# Reading the interface of a minibinder against a carrier domain protein

The target is a carrier domain-containing protein from Bacteroidota, and the sequence here may be just one domain of it. The site combines a helical face, bearing both hydrophobic and charged side chains, with a neighbouring stretch that is mostly loop.

Target sequence: MEQVKDKQFLLDYIKTEFLSNTEIEGFNEDTPLVSSRIMDSISTIQLVDFIEKEFEVEFFHHEVDQENLDSVNLMWEFIKSKKQ

The starting binder is a helical miniprotein of 85 residues: SFLDAFKEYWEKYKGDVKDFSREELEELFPFLRVYIRLLISAGNKRKARELFKELEEIVEIVEDPELKEAFKEMIEEQRKRFKNQ

Predicted complex (target, then binder):
């Protein structure tokens, strides 16, 4: 059975891969990740790669920005917009 | 911008790639895949051509056959995209 690739799947990935060594309290879908400097540029590009592969979407160069990547909710809205 | 940050990162570390472990090269792969694609998306043909040459040099130094093949496949895919611009 294929795993459901929803917002929770994305949230869990980020928590596991980027936040496991971080003492962050109350991580949720609105937690700022880029503007807070929790994620640096390299982590961000790894996350872009993950999103593109798992959700089968592509970022244009100008779409790789805080407006699309600063929280799980923002990432999810971007993903939904690309799948229409 | 993130693209400028990616450029600065690559310019800083590209000279060290010959000393990278297999694990470090595996971690570098997703960065390079996204970086080359974003350069093509931005229409930066000069920088894209330069990066293609650097990617080909990486292929020559990668010892692991599966990783070498992954780099070759990625390069070919991005070259098709570049030609279609």
């Amino acid at each position: 059975m294929e795993q459901v690739k929803d917002k929770q799947f994305l949230l869990d990935y980020i928590k596991t891969e980027f936040l496991s060594n971080t003492e962050i309290e109350g991580f949720n879908e609105d937690t700022p990740l880029v503007s807070s400097r929790i994620m640096d540029s390299i982590s961000t590009i790894q996350l872009v790669d993950f999103i593109e592969k798992e959700f089968e979407v592509e970022f244009f160069h100008h779409e790789v920005d805080q407006e699309n990547l600063d929280s799980v909710n923002l990432m999810w809205e971007f993903i939904k917009s690309k799948k229409q | 911008s993130f693209l400028d940050a990616f450029k600065e990162y690559w310019e800083k570390y590209k000279g060290d790639v010959k000393d990278f472990s297999r694990e470090e090269l595996e971690e570098l792969f997703p960065f390079l895949r996204v970086y080359i694609r974003l350069l093509i998306s931005a229409g930066n043909k000069r920088k894209a051509r330069e990066l293609f040459k650097e990617l080909e040099e990486i292929v020559e130094i990668v010892e692991d056959p599966e990783l070498k093949e992954a780099f070759k496949e990625m390069i070919e895919e991005q070259r098709k995209r570049f030609k279609n611009q």

All structures and binding outcomes here come from computational prediction, not measurement. Each variant is made from, and compared with, the best design so far, which I call the working design. Edits always refer to the binder.

## The hydrophobic face and the area around target His61

Together, p.Phe2Ser, p.Phe6Ile and p.Ala42Val are predicted to render the binder less sticky toward the target. In helix 1, binder Phe2 lies against target Val34, Thr44, Val64 and Asp65, whereas serine reaches only Val64. Binder Ile6 keeps target Ile45 but gives up target Ser41 and Val64. In helix 2, binder positions 41 and 42 lose their hydrogen bonds to target His61. Any of these losses could contribute.

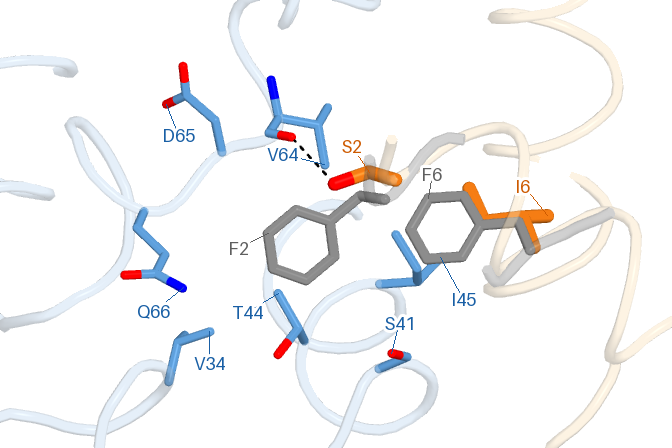
Edits p.Phe2Ser and p.Phe6Ile near target Val34, Ile45 and Val64, with old side chains gray, new ones orange and target residues blue. Throughout, dashed lines are the polar contacts of just the one model drawn; the text follows the consensus of the predictions, so the two can differ.

Set the p.Ala5Phe, p.Phe31Tyr and p.Leu38Met variant against the working design, and its predicted binding is far weaker. Binder Ala5 originally grazes target Ser41, while Phe31 covers target Ile42 and Ile45, and Leu38 meets target His61 and Val64. The variant cannot be placed reliably, so there are no new contacts to explain the drop.

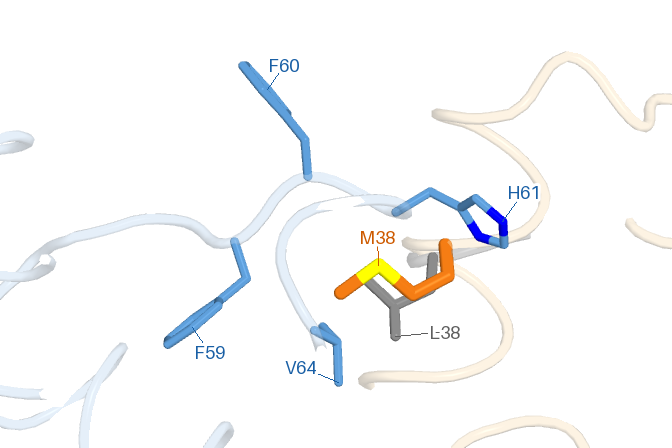
Edit p.Leu38Met beside target Phe59, Phe60, His61 and Val64.

For p.Phe2His, p.Leu3Glu and p.Ala5Leu, computed affinity is far lower. Binder Leu3 and Ala5 only skim the target beforehand, and no trustworthy bound arrangement emerges afterward. Making the well-packed Phe2 ring more polar is a plausible cost, though it is not isolated here.

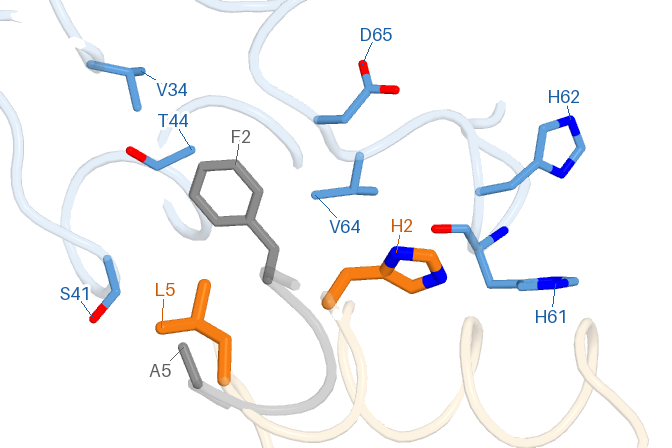
Edits p.Phe2His and p.Ala5Leu with target Val34, Ser41, Thr44 and Val64.

Following p.Glu63Lys, the binder is expected to hold the target about as tightly as before. Neither side chain at this loop position makes steady contact, which probably explains why a charge reversal is tolerated. The edit is not kept.

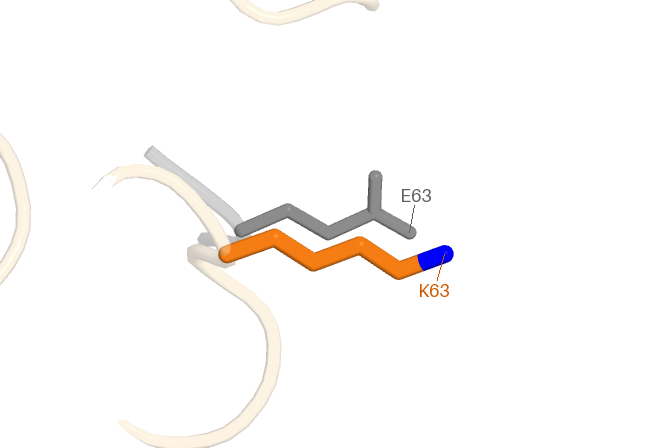
Edit p.Glu63Lys, with no target residue near enough to draw.

The binder is changed by p.Ser41Ala, and what follows is a large predicted impairment. Binder Ser41 nestles against target His61 and hydrogen bonds with it through both backbone and side chain. Alanine hardly reaches that histidine, and binder Phe2 also loses target Val34. Removing one hydroxyl seems to unsettle the local fit, including a backbone bond that alanine could in principle still make.

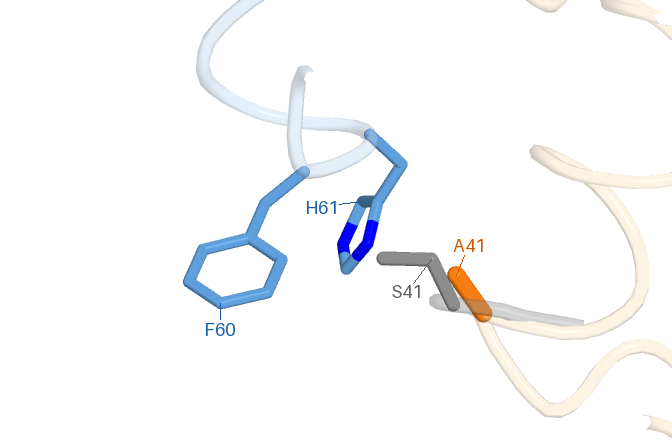
Edit p.Ser41Ala next to target Phe60 and His61.

## Helix 1 and the acidic patch

In the model, p.Tyr9Met, p.Pro30Lys and p.Arg37His leave the binder far less sticky. Binder Tyr9 originally rests on target Ile42, and Pro30 on target Asp49. Binder Arg37 forms a salt bridge with target Glu52 and a hydrogen bond to the backbone of target Phe59. A shorter, mostly neutral histidine would struggle to do both, but without a dependable complex the blame stays unassigned.

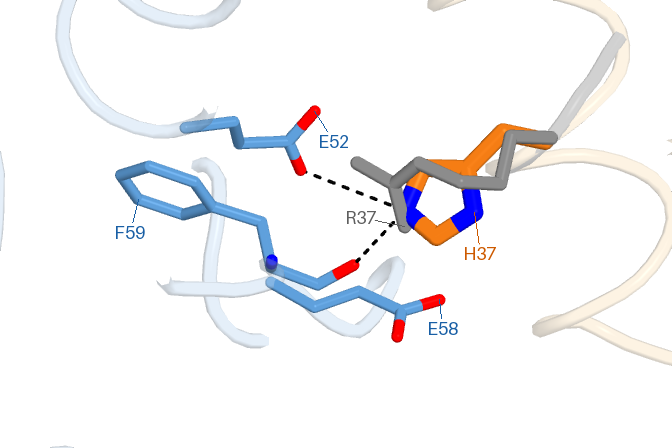
Edit p.Arg37His with target Glu52, Glu58 and Phe59.

So, p.Asp19Asn versus the working design: they are predicted to bind about the same. This helix 1 position has no lasting target contact with or without its charge. Binder Arg33 picks up packing against target Lys53 to no evident benefit, and the starting sequence stays in place.

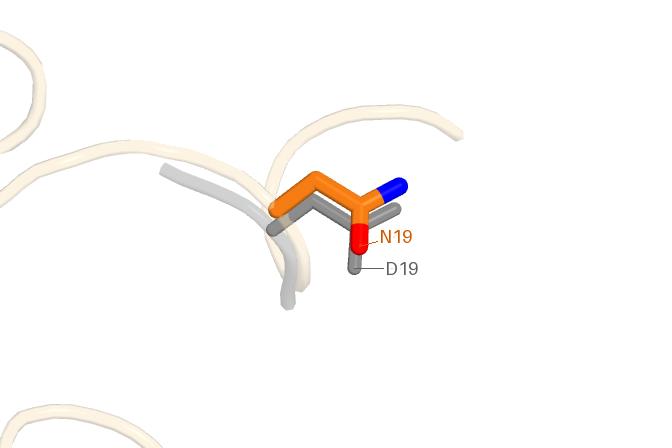
Edit p.Asp19Asn, with no target residue within drawing range.

With p.Phe6Ala, p.Lys7Gln and p.Lys18Pro, predicted affinity is higher, and all three edits enter the working design. Binder Phe6 had covered target Ser41, Ile45 and Val64, while alanine only brushes target Ile42 and Ile45. Binder positions 7 and 18 make no steady contact before or after.

Binder Glu27 gains a backbone hydrogen bond to target Gln46, but that bond also appears in the weaker variant containing p.Phe6Ile. The contacts do not really explain the gain, and no single edit can claim it.

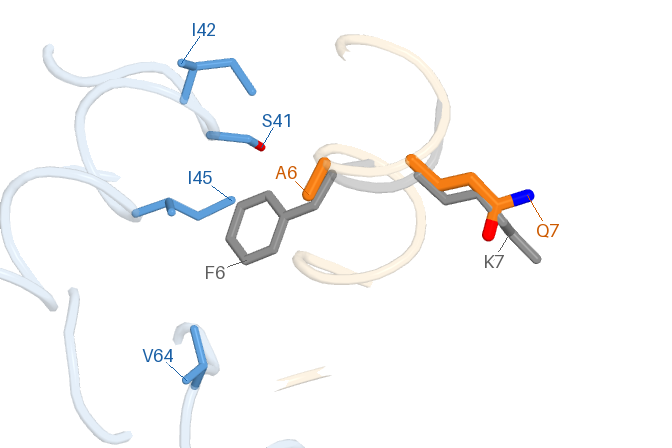
Edits p.Phe6Ala and p.Lys7Gln with target Ser41, Ile42, Ile45 and Val64.

After p.Pro30Phe, the binder is expected to bind far less tightly. Proline in helix 2 sits against target Asp49, which phenylalanine scarcely touches despite its size. The compact ring probably fits beside this acid better than a bulky aromatic one.

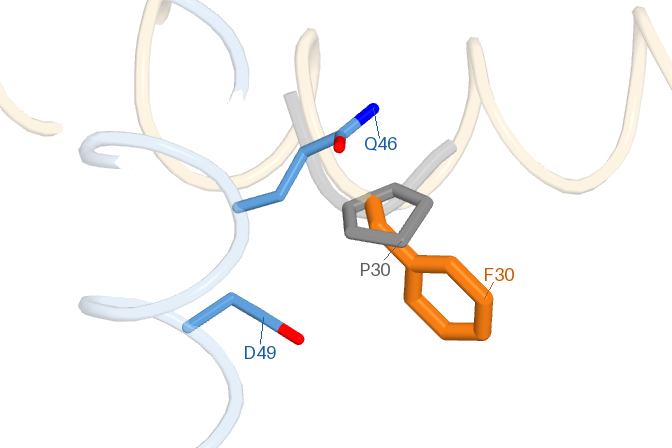
Edit p.Pro30Phe beside target Gln46 and Asp49.

The next edit is p.Arg33Met, and the computed result is a severe impairment. Binder Arg33 forms salt bridges with target Asp49 and Glu52, while methionine finds no steady partner. Packing of binder Pro30 on target Asp49 and binder Phe2 on target Val34 also disappears. A long side chain without the positive charge appears to be a poor match for these acids.

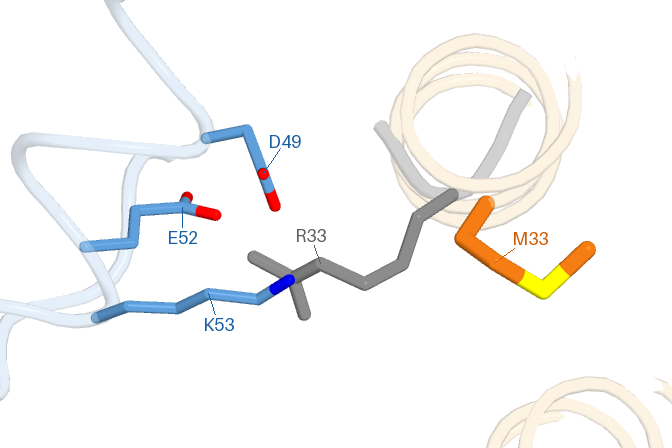
Edit p.Arg33Met with target Asp49, Glu52 and Lys53.

## Where helix 2 meets the target loop

Combining p.Val34Arg, p.Arg37His and p.Arg81Asn makes the binder far less sticky in the prediction. Binder Val34 had nestled among target Ile45, Val48 and Asp49. Binder Arg37 had paired with target Glu52 and Glu58, and Arg81 in helix 4 with that same Glu58. No reliable complex results, so crowding at the hydrophobic patch and lost charge pairing are only likely explanations.

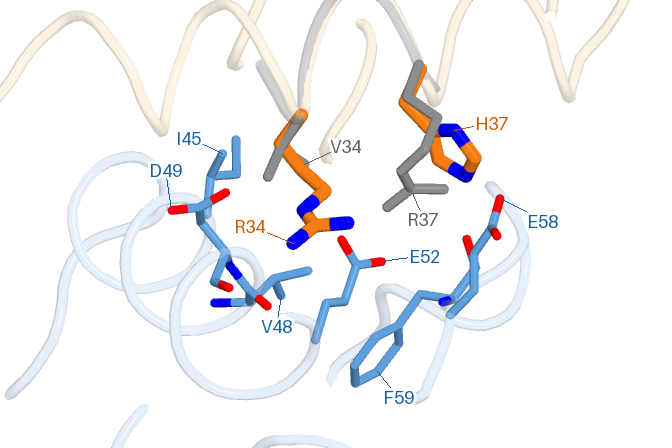
Edits p.Val34Arg and p.Arg37His, laid onto the earlier design's pose, with target Ile45, Val48, Glu52 and Glu58.

Compared with the working design, the p.Ala5Glu, p.Arg33Gly and p.Ser41Glu variant is modelled to bind more weakly. Binder Glu5 gains a hydrogen bond to target Ser41, but Gly33 gives up the arginine's salt bridges. Binder Glu41 meets target Phe60 and keeps a bond to the backbone of target His61, while bringing its negative charge near target Glu58. The drop is smaller than with p.Arg33Met alone, so the new contacts may compensate in part.

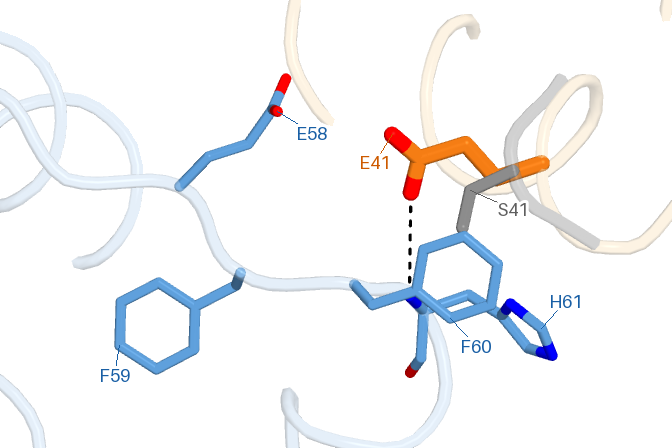
Edit p.Ser41Glu near target Glu58, Phe60 and His61.

For p.Arg37Phe, predicted affinity is much lower. The ring lies against target Phe59, Phe60 and His61, but it cannot reproduce arginine's salt bridges or its bond to the Phe59 backbone. Binder Phe2, Phe31 and Ser41 lose contacts too. New aromatic packing apparently does not pay for the polar interactions it displaces.

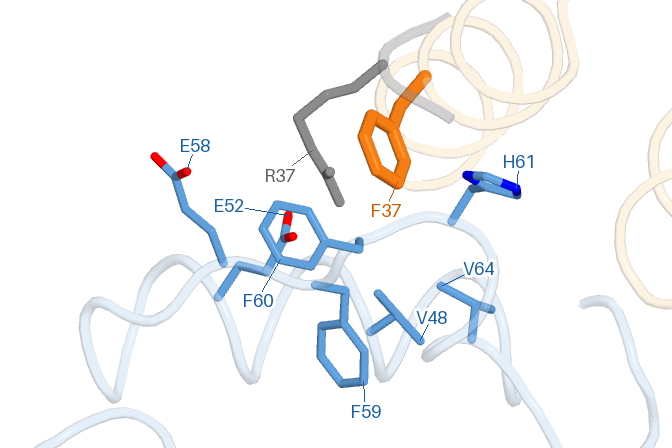
Edit p.Arg37Phe among target Glu52, Glu58, Phe59, Phe60 and His61.

Following p.Ala5Tyr, p.Pro30His and p.Ser41Asn, the binder is expected to bind less tightly. Each new residue finds partners: Tyr5 rests on target Ser41 and Ile42, His30 hydrogen bonds to target Asp49, and Asn41 to target His61. Binder Glu77 even pairs with target Lys53. However, the binder's backbone bonds from position 41 to His61 and from Glu27 to target Gln46 vanish, which may signal a poorer overall fit.

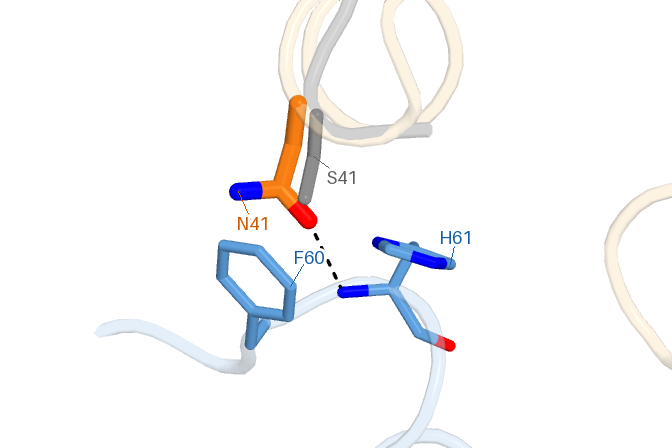
Edit p.Ser41Asn beside target Phe60 and His61.

## Along helix 2, from target Ile45 to His61

The binder is changed by p.Val34Thr, with no net effect on predicted binding. Threonine has valine's branched shape and still meets target Ile45 and Val48, which may be enough. Contact with target Asp49 goes, as does that between binder Phe2 and target Val34, so neither looks essential. The working design keeps valine.

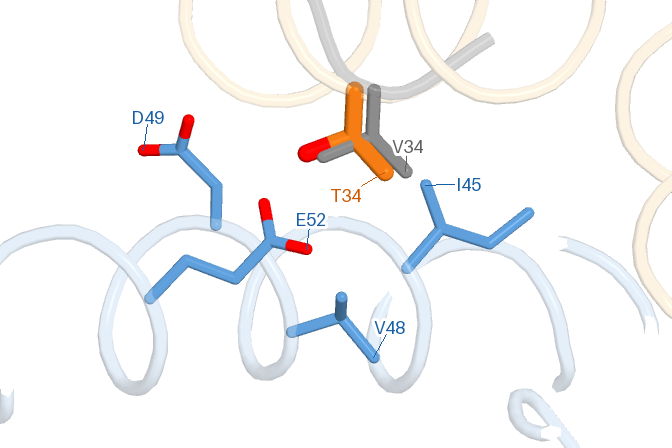
Edit p.Val34Thr with target Ile45, Val48 and Asp49.

Together, p.Val34Phe, p.Arg37Gln and p.Ala42Pro are computed to render the binder far less sticky. They add bulk opposite target Ile45 and Val48, remove the charge facing target Glu52 and Glu58, and put a potential helix breaker against target His61. Each could hurt, but the variant's placement is too uncertain to say how.

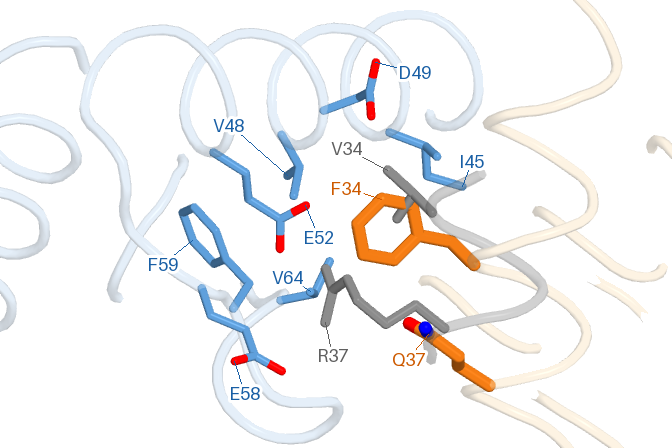
Edits p.Val34Phe and p.Arg37Gln near target Ile45, Val48, Glu52 and Glu58.

So, p.Glu27Lys, p.Phe31Gln and p.Val34Lys versus the working design: predicted binding is far weaker. Binder Glu27 had bonded to target Gln46 through its backbone, while Phe31 and Val34 covered target Ile42, Ile45 and Val48 between them. Glutamine and lysine probably suit that greasy surface poorly, although there is no credible bound structure to check.

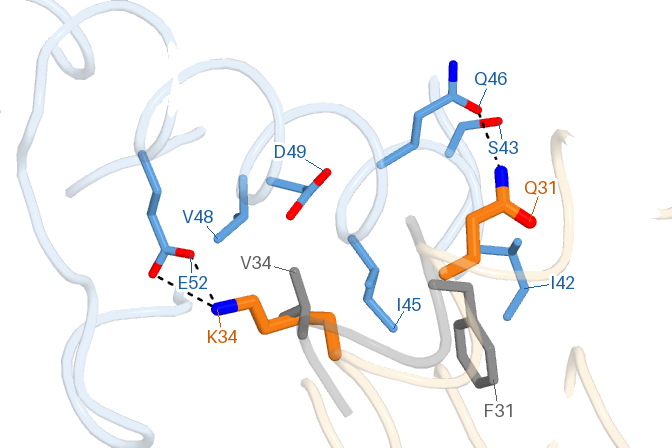
Edits p.Val34Lys and p.Phe31Gln with target Ile42, Ile45, Gln46 and Val48.

For p.Val34Ile, computed affinity is higher, and the edit joins the working design. Isoleucine touches the same target residues as valine: Ile45, Val48 and Asp49. Since the partners are unchanged, my inference is that its extra carbon fills the space more snugly while keeping a branched, nonpolar shape.

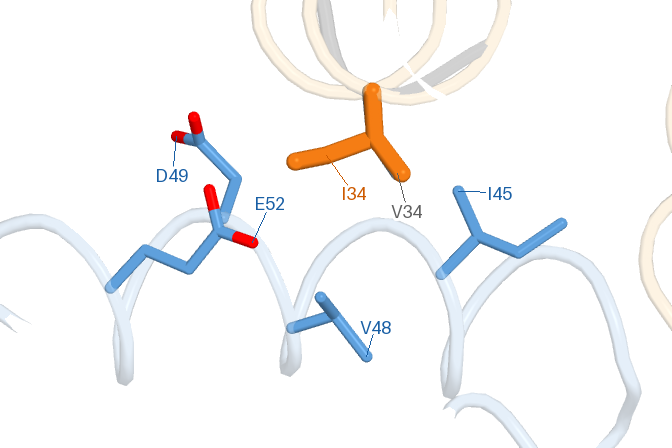
Edit p.Val34Ile beside target Ile45, Val48 and Asp49.

Following p.Ser41Asp, the binder is expected to bind about as tightly as the working design, which keeps serine. Aspartate loses serine's side-chain hydrogen bonds and sits near the like charge of target Glu58, yet it preserves the packing on target His61 and the bond to it from the binder's backbone. The weaker alanine, glutamate and asparagine variants all lack those features, suggesting that they matter more than the hydroxyl itself, though the latter two carry other edits.

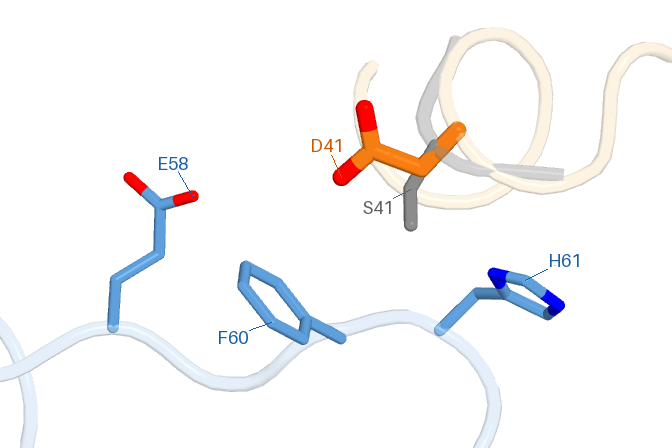
Edit p.Ser41Asp with target Glu58, Phe60 and His61.

## What this target wants from a binder

The best design overall carries p.Phe6Ala, p.Lys7Gln, p.Lys18Pro and p.Val34Ile. It is predicted to bind far better than the start, with a confidently modelled interface.

Final sequence: SFLDAAQEYWEKYKGDVPDFSREELEELFPFLRIYIRLLISAGNKRKARELFKELEEIVEIVEDPELKEAFKEMIEEQRKRFKNQ

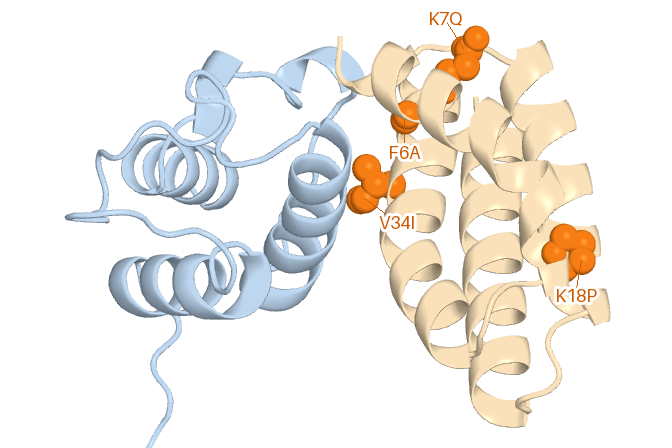
The whole final complex, with the target pale blue, the binder pale orange and side chains that differ from the start as orange spheres.

The predictions favor an interface carried mainly by helix 2, with hydrophobic cover for target Ile42, Ile45, Val48 and Val64. Isoleucine is the best residue tried at binder position 34. Binder Phe2, Tyr9, Phe31 and Leu38 complete that cover, although none is tested alone, and position 6 does not need a large ring.

They also favor arginine at binder positions 33 and 37, facing target Asp49, Glu52 and Glu58, with binder Arg81 alongside. Binder position 30 does best as a compact proline, and position 41 as a small polar residue, serine or aspartate, that keeps its backbone bonded to target His61.

The predictions argue against swapping either central arginine for a hydrophobic residue, and against phenylalanine at binder position 30 or alanine at 41. Charged or aromatic residues at position 34 also look unfavorable, though that evidence comes only from combined edits.